A lone tryptophan sits among the leucines and charged side chains of this largely helical site on a coiled coil domain-containing protein from Cyanophyceae.

Target sequence: MSAQLEYVRQLEEKITTTKTTLEKLKAERQATLLAAQHEEIENLEKYLDQANVDMQGLSAAAGDAWEELKEALEKLMSDISSRLKRLSGD

Starting minibinder, 89 residues: SLEEELEELLELQKRFEKLYEAFLELSKVVFEILIEEYIKTGSEEVKEEIKEFREQVIKIIKLFFKQFEEIREKIEEVEEEIEEEKEKS

Predicted structure:
């Protein structure tokens, strides 16, 4: 429990730091937000709402949800790091 | 103790909720960056990255809710054990 809690805290900090870095990068490349960008953001929000409904159907699944979640978030952070390198370069 | 176990589970639940919120905020920023890049370049590679990212986000959301359910079940189990201990005393 204590080790899991500490890892979650560290992961939250890493995610927050990454978000802050990406916001700075976005601001440096600032362009007027386009209607298409707003539409895609709204679609993501609707899709997230749909996923919440679907989650009720998944709640009974047995298994180690933490290990699966941990691995998925670590992959996300790795993929974002690769994207940052590409966004910073050509 | 059961009370200490419950406190740890409640703190864990709170931390996972904060992690989920941070994940959602990060995801919005990544999505905005990718859409802007696609509009600017028309790159098929960037369009595919948007699709892959969307699928990745959905998968992670499902895993978060599975984790929330597991924590809630453990909290309920410990709360029941505490109530049983009170009835014995």

All structures and binding effects here are computed, not measured. Mutated residues belong to the binder, and the partners they touch belong to the target. Each mutant is compared with the working design, the best so far, and only improvements carry forward.

## Mutant 1

Q: Leu19, in the binder's first helix, packs against target Val8, Leu11 and Glu12. What verdict would you give Leu19Ala?

A: Unfavourable; predicted binding goes down. No reliable pose emerges. Alanine is probably too small to fill this patch.

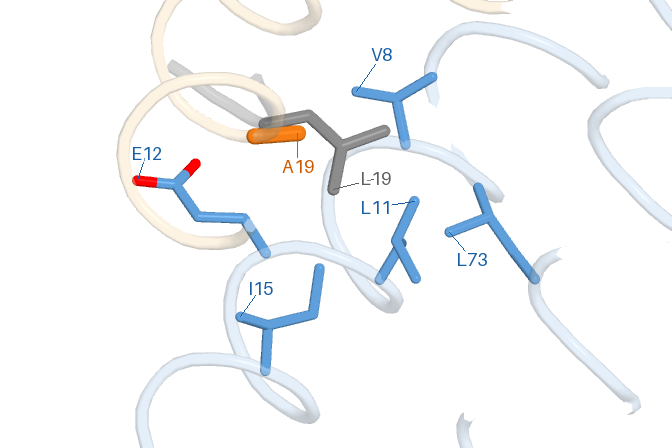
Leu19Ala, old side chain gray and new orange, with target Val8, Leu11 and Glu12 in blue. Here and below, any dashes link polar atoms that lie close in one sampled model; a bond that most other predictions lack is treated as absent in the text.

## Mutant 2

Q: In the second helix, Lys62 touches Met55, while Phe64 meets Leu69 and Leu73. Would Lys62Arg/Phe64Arg raise or lower predicted binding?

A: Lower it, most likely, and the pose becomes uncertain. A charge against two leucines is the likelier cause, though neither mutation is tested alone.

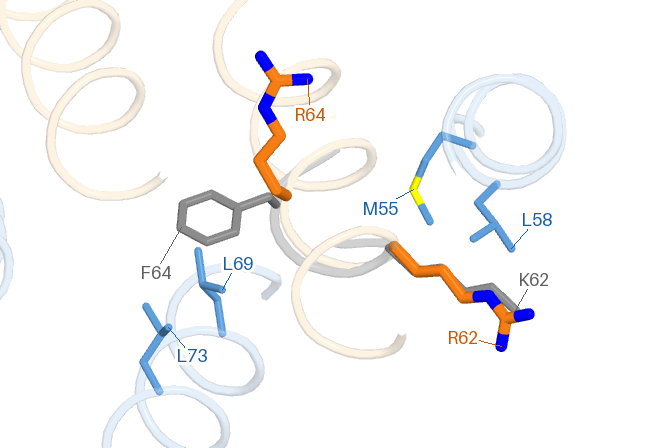
Lys62Arg/Phe64Arg laid onto the earlier pose, with target Met55, Leu69 and Leu73.

## Mutant 3

Q: Phe53, in the second helix, rests on Leu76. How would you describe the impact of Phe53His?

A: Positive, by prediction, so it is kept. Histidine only grazes Leu76 and Arg83, and the contacts do not explain the gain.

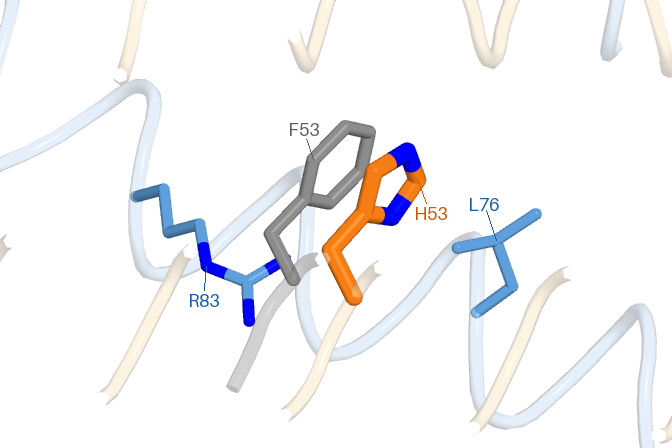
Phe53His with target Leu76 and Arg83.

## Mutant 4

Q: In the first helix, Ile33 contacts Leu22 and Lys26, while Glu36 skims Lys26 and Gln30. Can you identify the impact of Ile33Val/Glu36Gln?

A: Predicted binding strength increases, and both are kept. Each touches Lys26, and Gln36 hydrogen-bonds to its backbone, which may account for the gain.

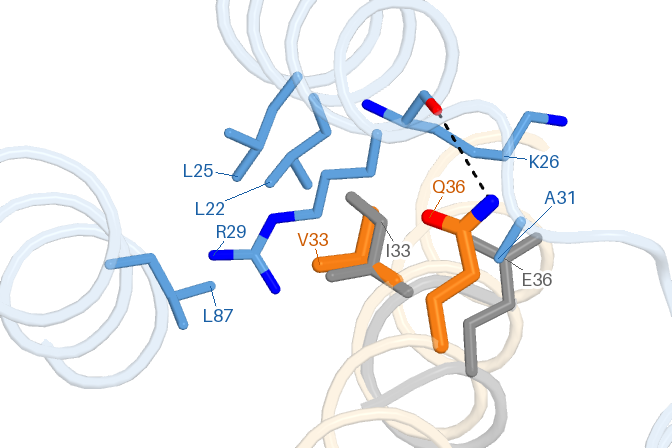
Ile33Val/Glu36Gln with target Leu22 and Lys26, the old binder laid onto the new pose.

## Mutant 5

Q: Ile39, late in the first helix, currently has no steady partner. What does Ile39Val do?

A: Nothing notable; predicted binding holds steady. Valine reaches Leu34 and Gln37, apparently to little benefit, so isoleucine stays.

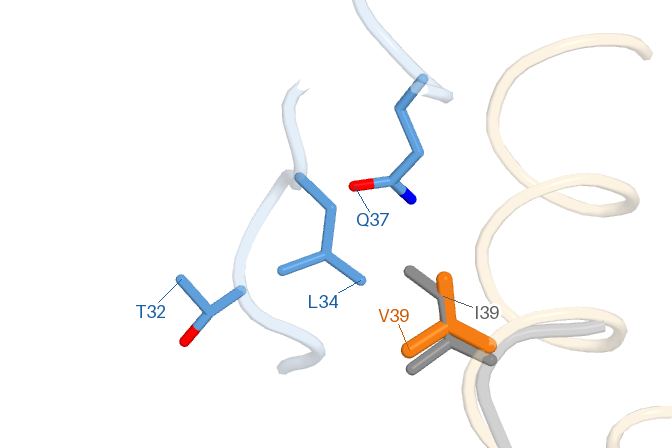
Ile39Val with target Leu34 and Gln37.

## Mutant 6

Q: Lys18 grazes Glu12, and Phe65 lies against Met55. What is your verdict on Lys18Gln/Phe65Ile?

A: Unfavourable; modelled binding goes down. Gln18 still grazes Glu12, and Ile65 touches Met55 and Leu58. These contacts leave the loss unexplained.

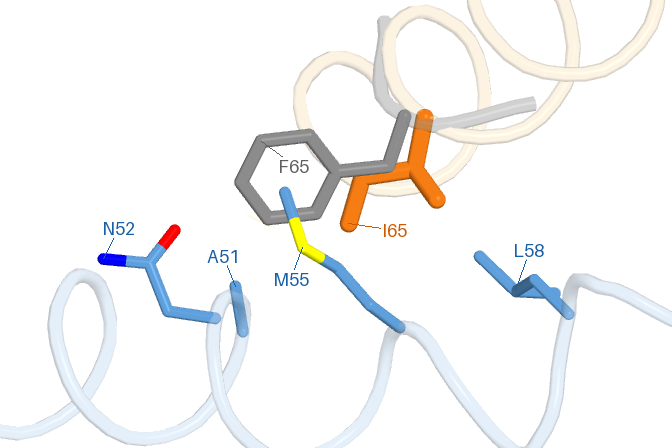
Phe65Ile with target Met55 and Leu58.

## Mutant 7

Q: In the first helix, Phe31 touches Leu44, and Lys40 sits near the similarly charged Arg29. Would Phe31Arg/Lys40Met raise or lower predicted binding?

A: Raise it, most likely; both are kept. Arg31 lies against Leu48 and forms a salt bridge with Asp49, while Met40 meets Arg29 and Leu33. The new charge pair and the relieved repulsion may both help.

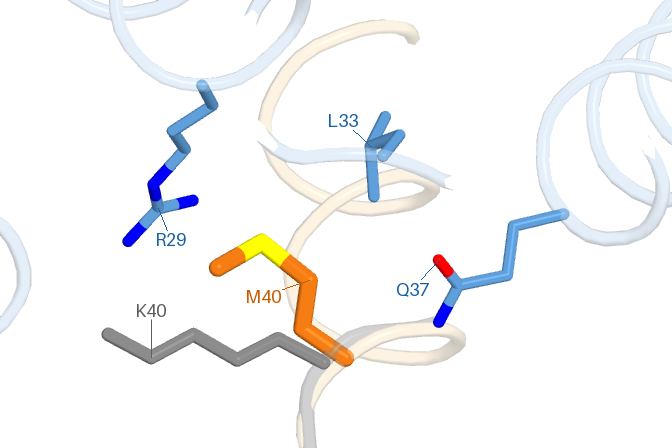
Lys40Met with target Arg29 and Leu33, the old binder laid onto the new pose.

## Mutant 8

Q: Ile39 now contacts Gln37, Glu40 and Ile41, while Lys51 lacks a steady partner. How would you describe the impact of Ile39Val/Lys51Phe?

A: Positive, as modelled; both join the working design. Val39 keeps the same partners, and Phe51 settles against Tyr47 and Leu48. That hydrophobic packing is the likelier cause, since Ile39Val alone is neutral in an earlier background.

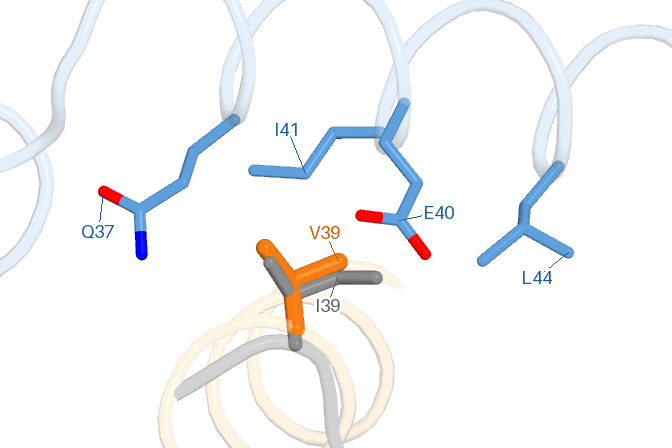
Ile39Val with target Gln37, Glu40 and Ile41.

## Mutant 9

Q: Ile61 just brushes Met55. Can you identify the impact of Ile61Lys?

A: Predicted binding strength is essentially unaffected. Lysine finds no steady partner, but there is probably little to lose here.

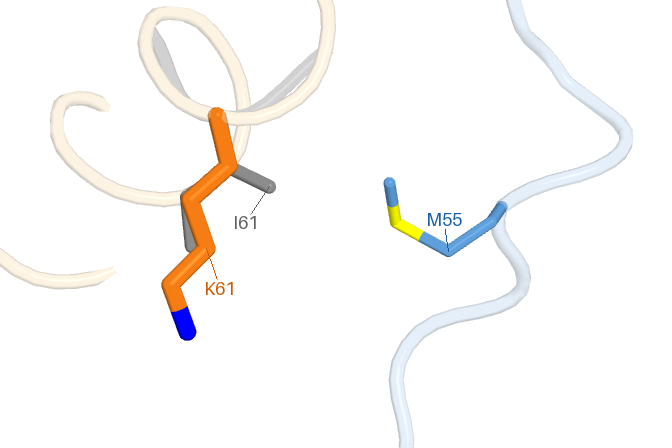
Ile61Lys with target Met55.

## Mutant 10

Q: Arg54 skims Leu48 and Ala51. Gln67 touches Ala65, Trp66 and Leu69, and hydrogen-bonds to the tryptophan's backbone. What does Arg54His/Gln67Val do?

A: It weakens predicted binding. His54 rests on Leu48, while Val67 keeps Ala65 and Leu69 but loses Trp66. Valine's side chain cannot hydrogen-bond, a plausible cause.

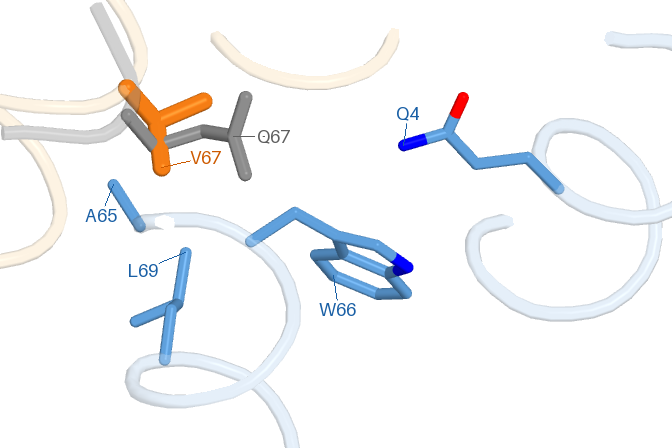
Gln67Val with target Ala65, Trp66 and Leu69.

## Mutant 11

Q: Arg31 holds Leu48 and Asp49, while Gln36 touches Arg29 and bonds to the Lys26 backbone. What verdict would you give Arg31Asn/Gln36Leu?

A: Strongly unfavourable; predicted binding falls sharply. Asn31 has no steady partner, and Leu36 meets Lys26, Gln30 and Ile41 without the hydrogen bond. The new packing seemingly cannot replace the lost polar links.

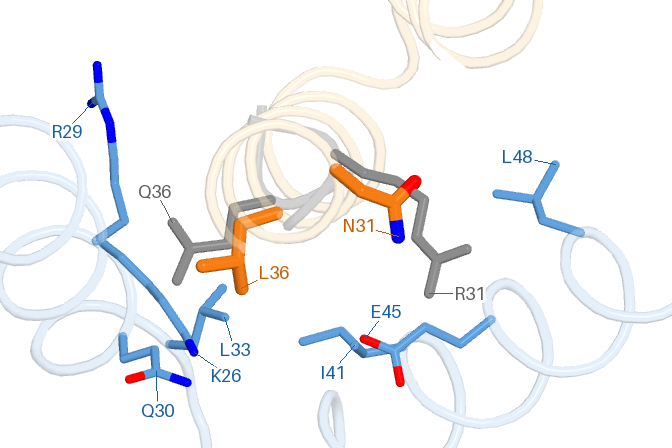
Arg31Asn/Gln36Leu with target Lys26, Gln30, Ile41 and Leu48.

## Mutant 12

Q: Arg15 touches Leu5 and pairs with Glu12, but lies near Arg9. Would Arg15Ala raise or lower predicted binding?

A: Neither, most likely. Alanine only brushes Leu5 and Val8. Relief from repulsion may offset the lost salt bridge.

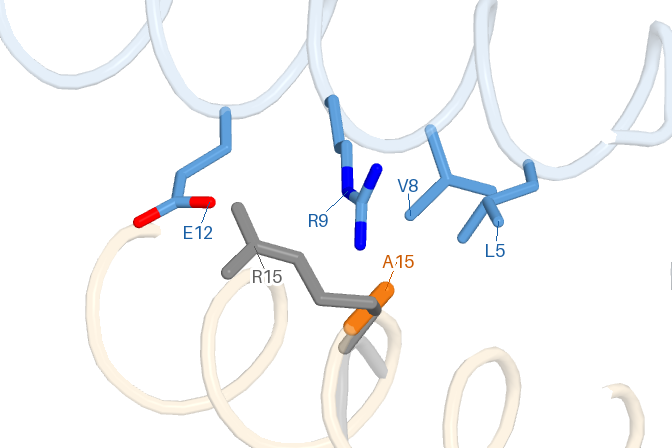
Arg15Ala with target Leu5, Arg9 and Glu12.

## Mutant 13

Q: Phe16 nestles against Val8, Trp66 and Leu69. How would you describe the impact of Phe16Met?

A: Negligible, by prediction. Methionine keeps Val8 and Trp66, suggesting that an aromatic ring is unnecessary.

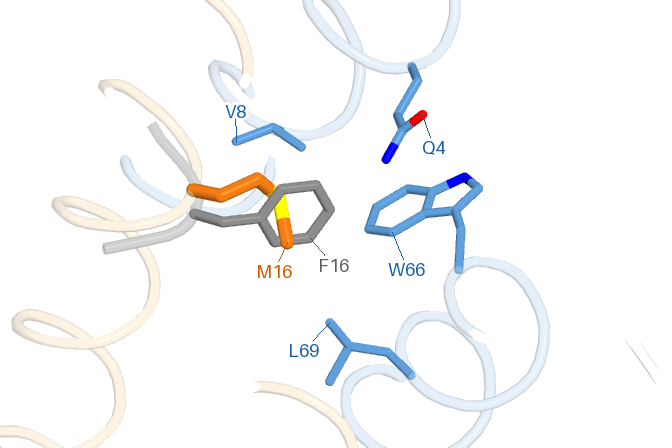
Phe16Met with target Val8, Trp66 and Leu69.

## Mutant 14

Q: Glu11 touches Leu5 and pairs with Arg9, while Glu70 rests on Ala65. Can you identify the impact of Glu11Ala/Glu70Pro?

A: Computed binding strength decreases. Neither new residue holds a contact, and the pose shifts. The lost salt bridge, proline's strain on the second helix, or both could be responsible.

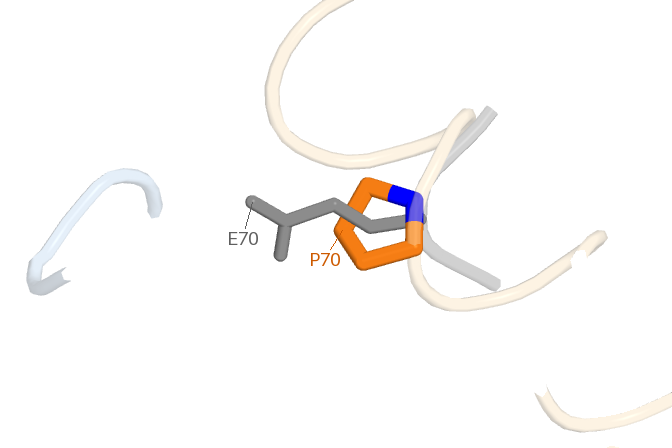
Glu70Pro, with the old binder laid onto the new pose.

## Mutant 15

Q: Phe16 contacts Val8, Trp66 and Leu69, and Glu73 grazes Ala60. What does Phe16Ile/Glu73Ile do?

A: Nothing notable; modelled binding holds steady. Ile16 only skims Gln4 and Val8, and Ile73 has no lasting partner. The ring at binder position 16 again looks dispensable.

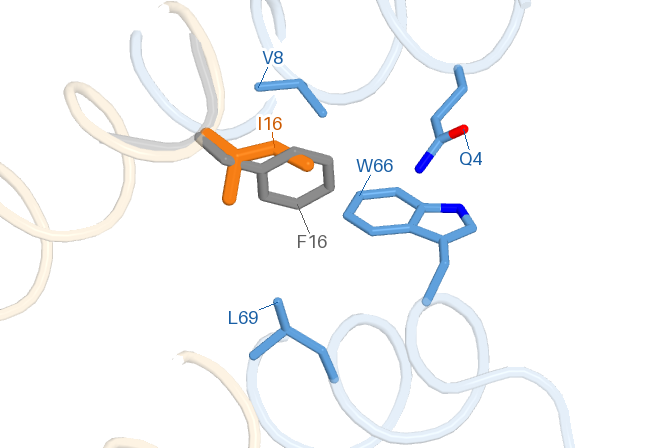
Phe16Ile with target Gln4, Val8 and Trp66.

## Mutant 16

Q: Arg54 brushes Leu48 and Ala51, and Gln67 bonds to the Trp66 backbone. What is your verdict on Arg54Asn/Gln67Val?

A: Unfavourable; predicted binding goes down. Asn54 grazes Ala51. As in mutant 10, Val67 loses Trp66 and binder Lys66 loses its salt bridge to Glu68, which implicates Gln67Val without isolating it.

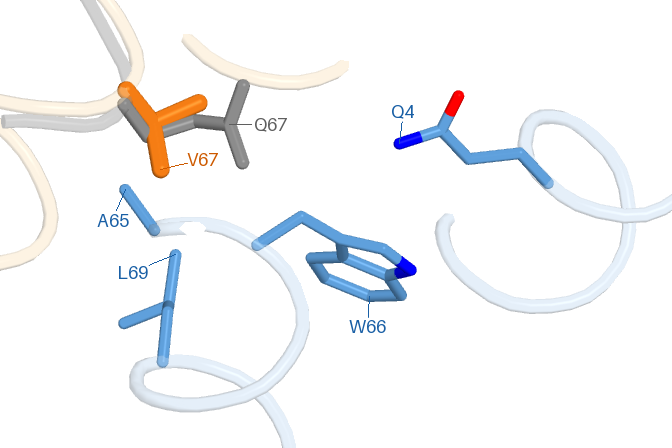
Gln67Val with target Ala65, Trp66 and Leu69.

## Mutant 17

Q: Glu49 pairs with Arg83 and Arg86, while Arg54 skims Leu48 and Ala51. Would Glu49Leu/Arg54Gln raise or lower predicted binding?

A: Neither; it stays about level. Leu49 rests on Arg83, and Gln54 brushes Leu48. New salt bridges, from binder Glu45 to Arg86 and binder Glu37 to Arg29, may compensate for those lost.

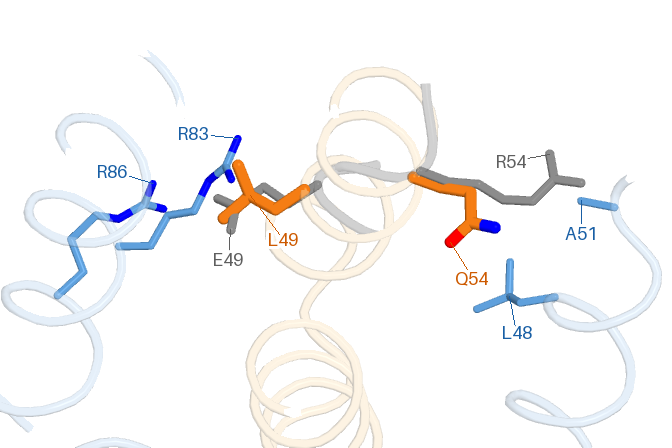
Glu49Leu/Arg54Gln with target Leu48, Arg83 and Arg86.

## Mutant 18

Q: Lys62 bonds to the Asp54 backbone and touches Met55 and Leu58, while Leu63 meets Glu68 and Leu69. How would you describe the impact of Lys62Arg/Leu63Ile?

A: Negligible, as computed. Arg62 keeps only the hydrogen bond, and Ile63 keeps both partners. This tolerance points to Phe64Arg as the problem in mutant 2.

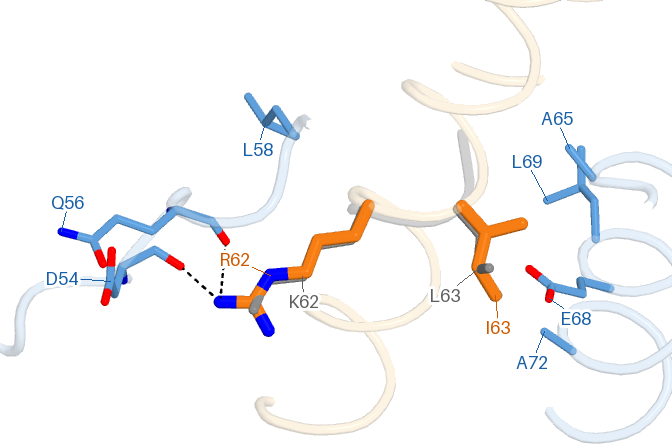
Lys62Arg/Leu63Ile with target Asp54, Glu68 and Leu69.

## Mutant 19

Q: Glu37 pairs with Arg86 and touches Leu87, while Arg54 grazes Leu48 and Ala51. Can you identify the impact of Glu37Lys/Arg54His?

A: Predicted binding strength decreases. Lys37 trades Arg86 for Asp90 and sits near the positive Arg29, while His54 keeps the same faint contacts. Charge reversal is a likely cause, though Arg54His may contribute.

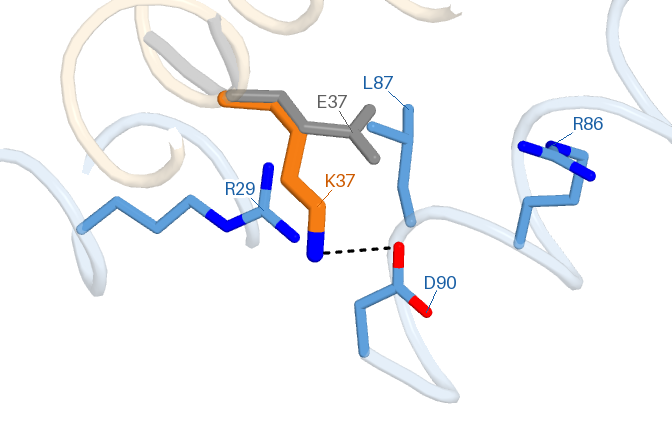
Glu37Lys with target Arg29, Arg86 and Asp90.

## What the target wants

The best design is mutant 8, which carries Phe31Arg/Ile33Val/Glu36Gln/Ile39Val/Lys40Met/Lys51Phe/Phe53His. It is predicted to bind far better than the start, in a confidently modelled complex.

Final sequence: SLEEELEELLELQKRFEKLYEAFLELSKVVREVLIQEYVMTGSEEVKEEIFEHREQVIKIIKLFFKQFEEIREKIEEVEEEIEEEKEKS

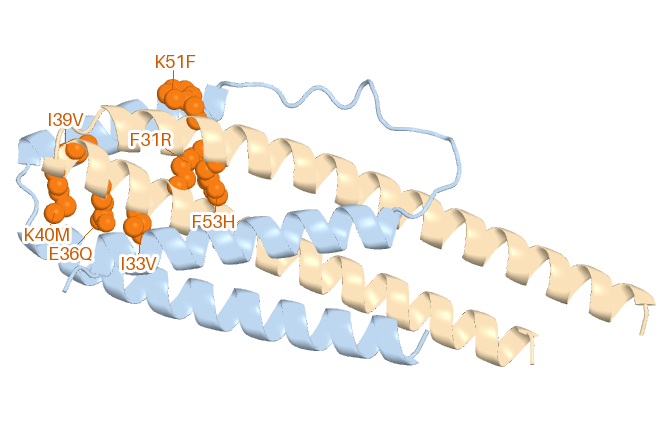
The final complex, target pale blue and binder pale orange, with changed side chains as orange spheres.

The predictions favour substantial hydrophobic side chains at binder positions 19, 51 and 64, facing target Val8 and Leu11, Tyr47 and Leu48, and Leu69 and Leu73 respectively. They also favour Arg31 opposite target Asp49, an uncharged Met40 beside target Arg29, histidine over phenylalanine at 53, and glutamines at 36 and 67 that reach the target's backbone. Most of these preferences are inferred from paired mutations.

Binder positions 15, 16 and 61 appear tolerant. The predictions argue against alanine at 19, a charge at 64, lysine near target Arg29, valine at 67, and proline at 70 combined with the loss of Glu11. Above all, they argue against giving up the polar links of Arg31 and Gln36 together.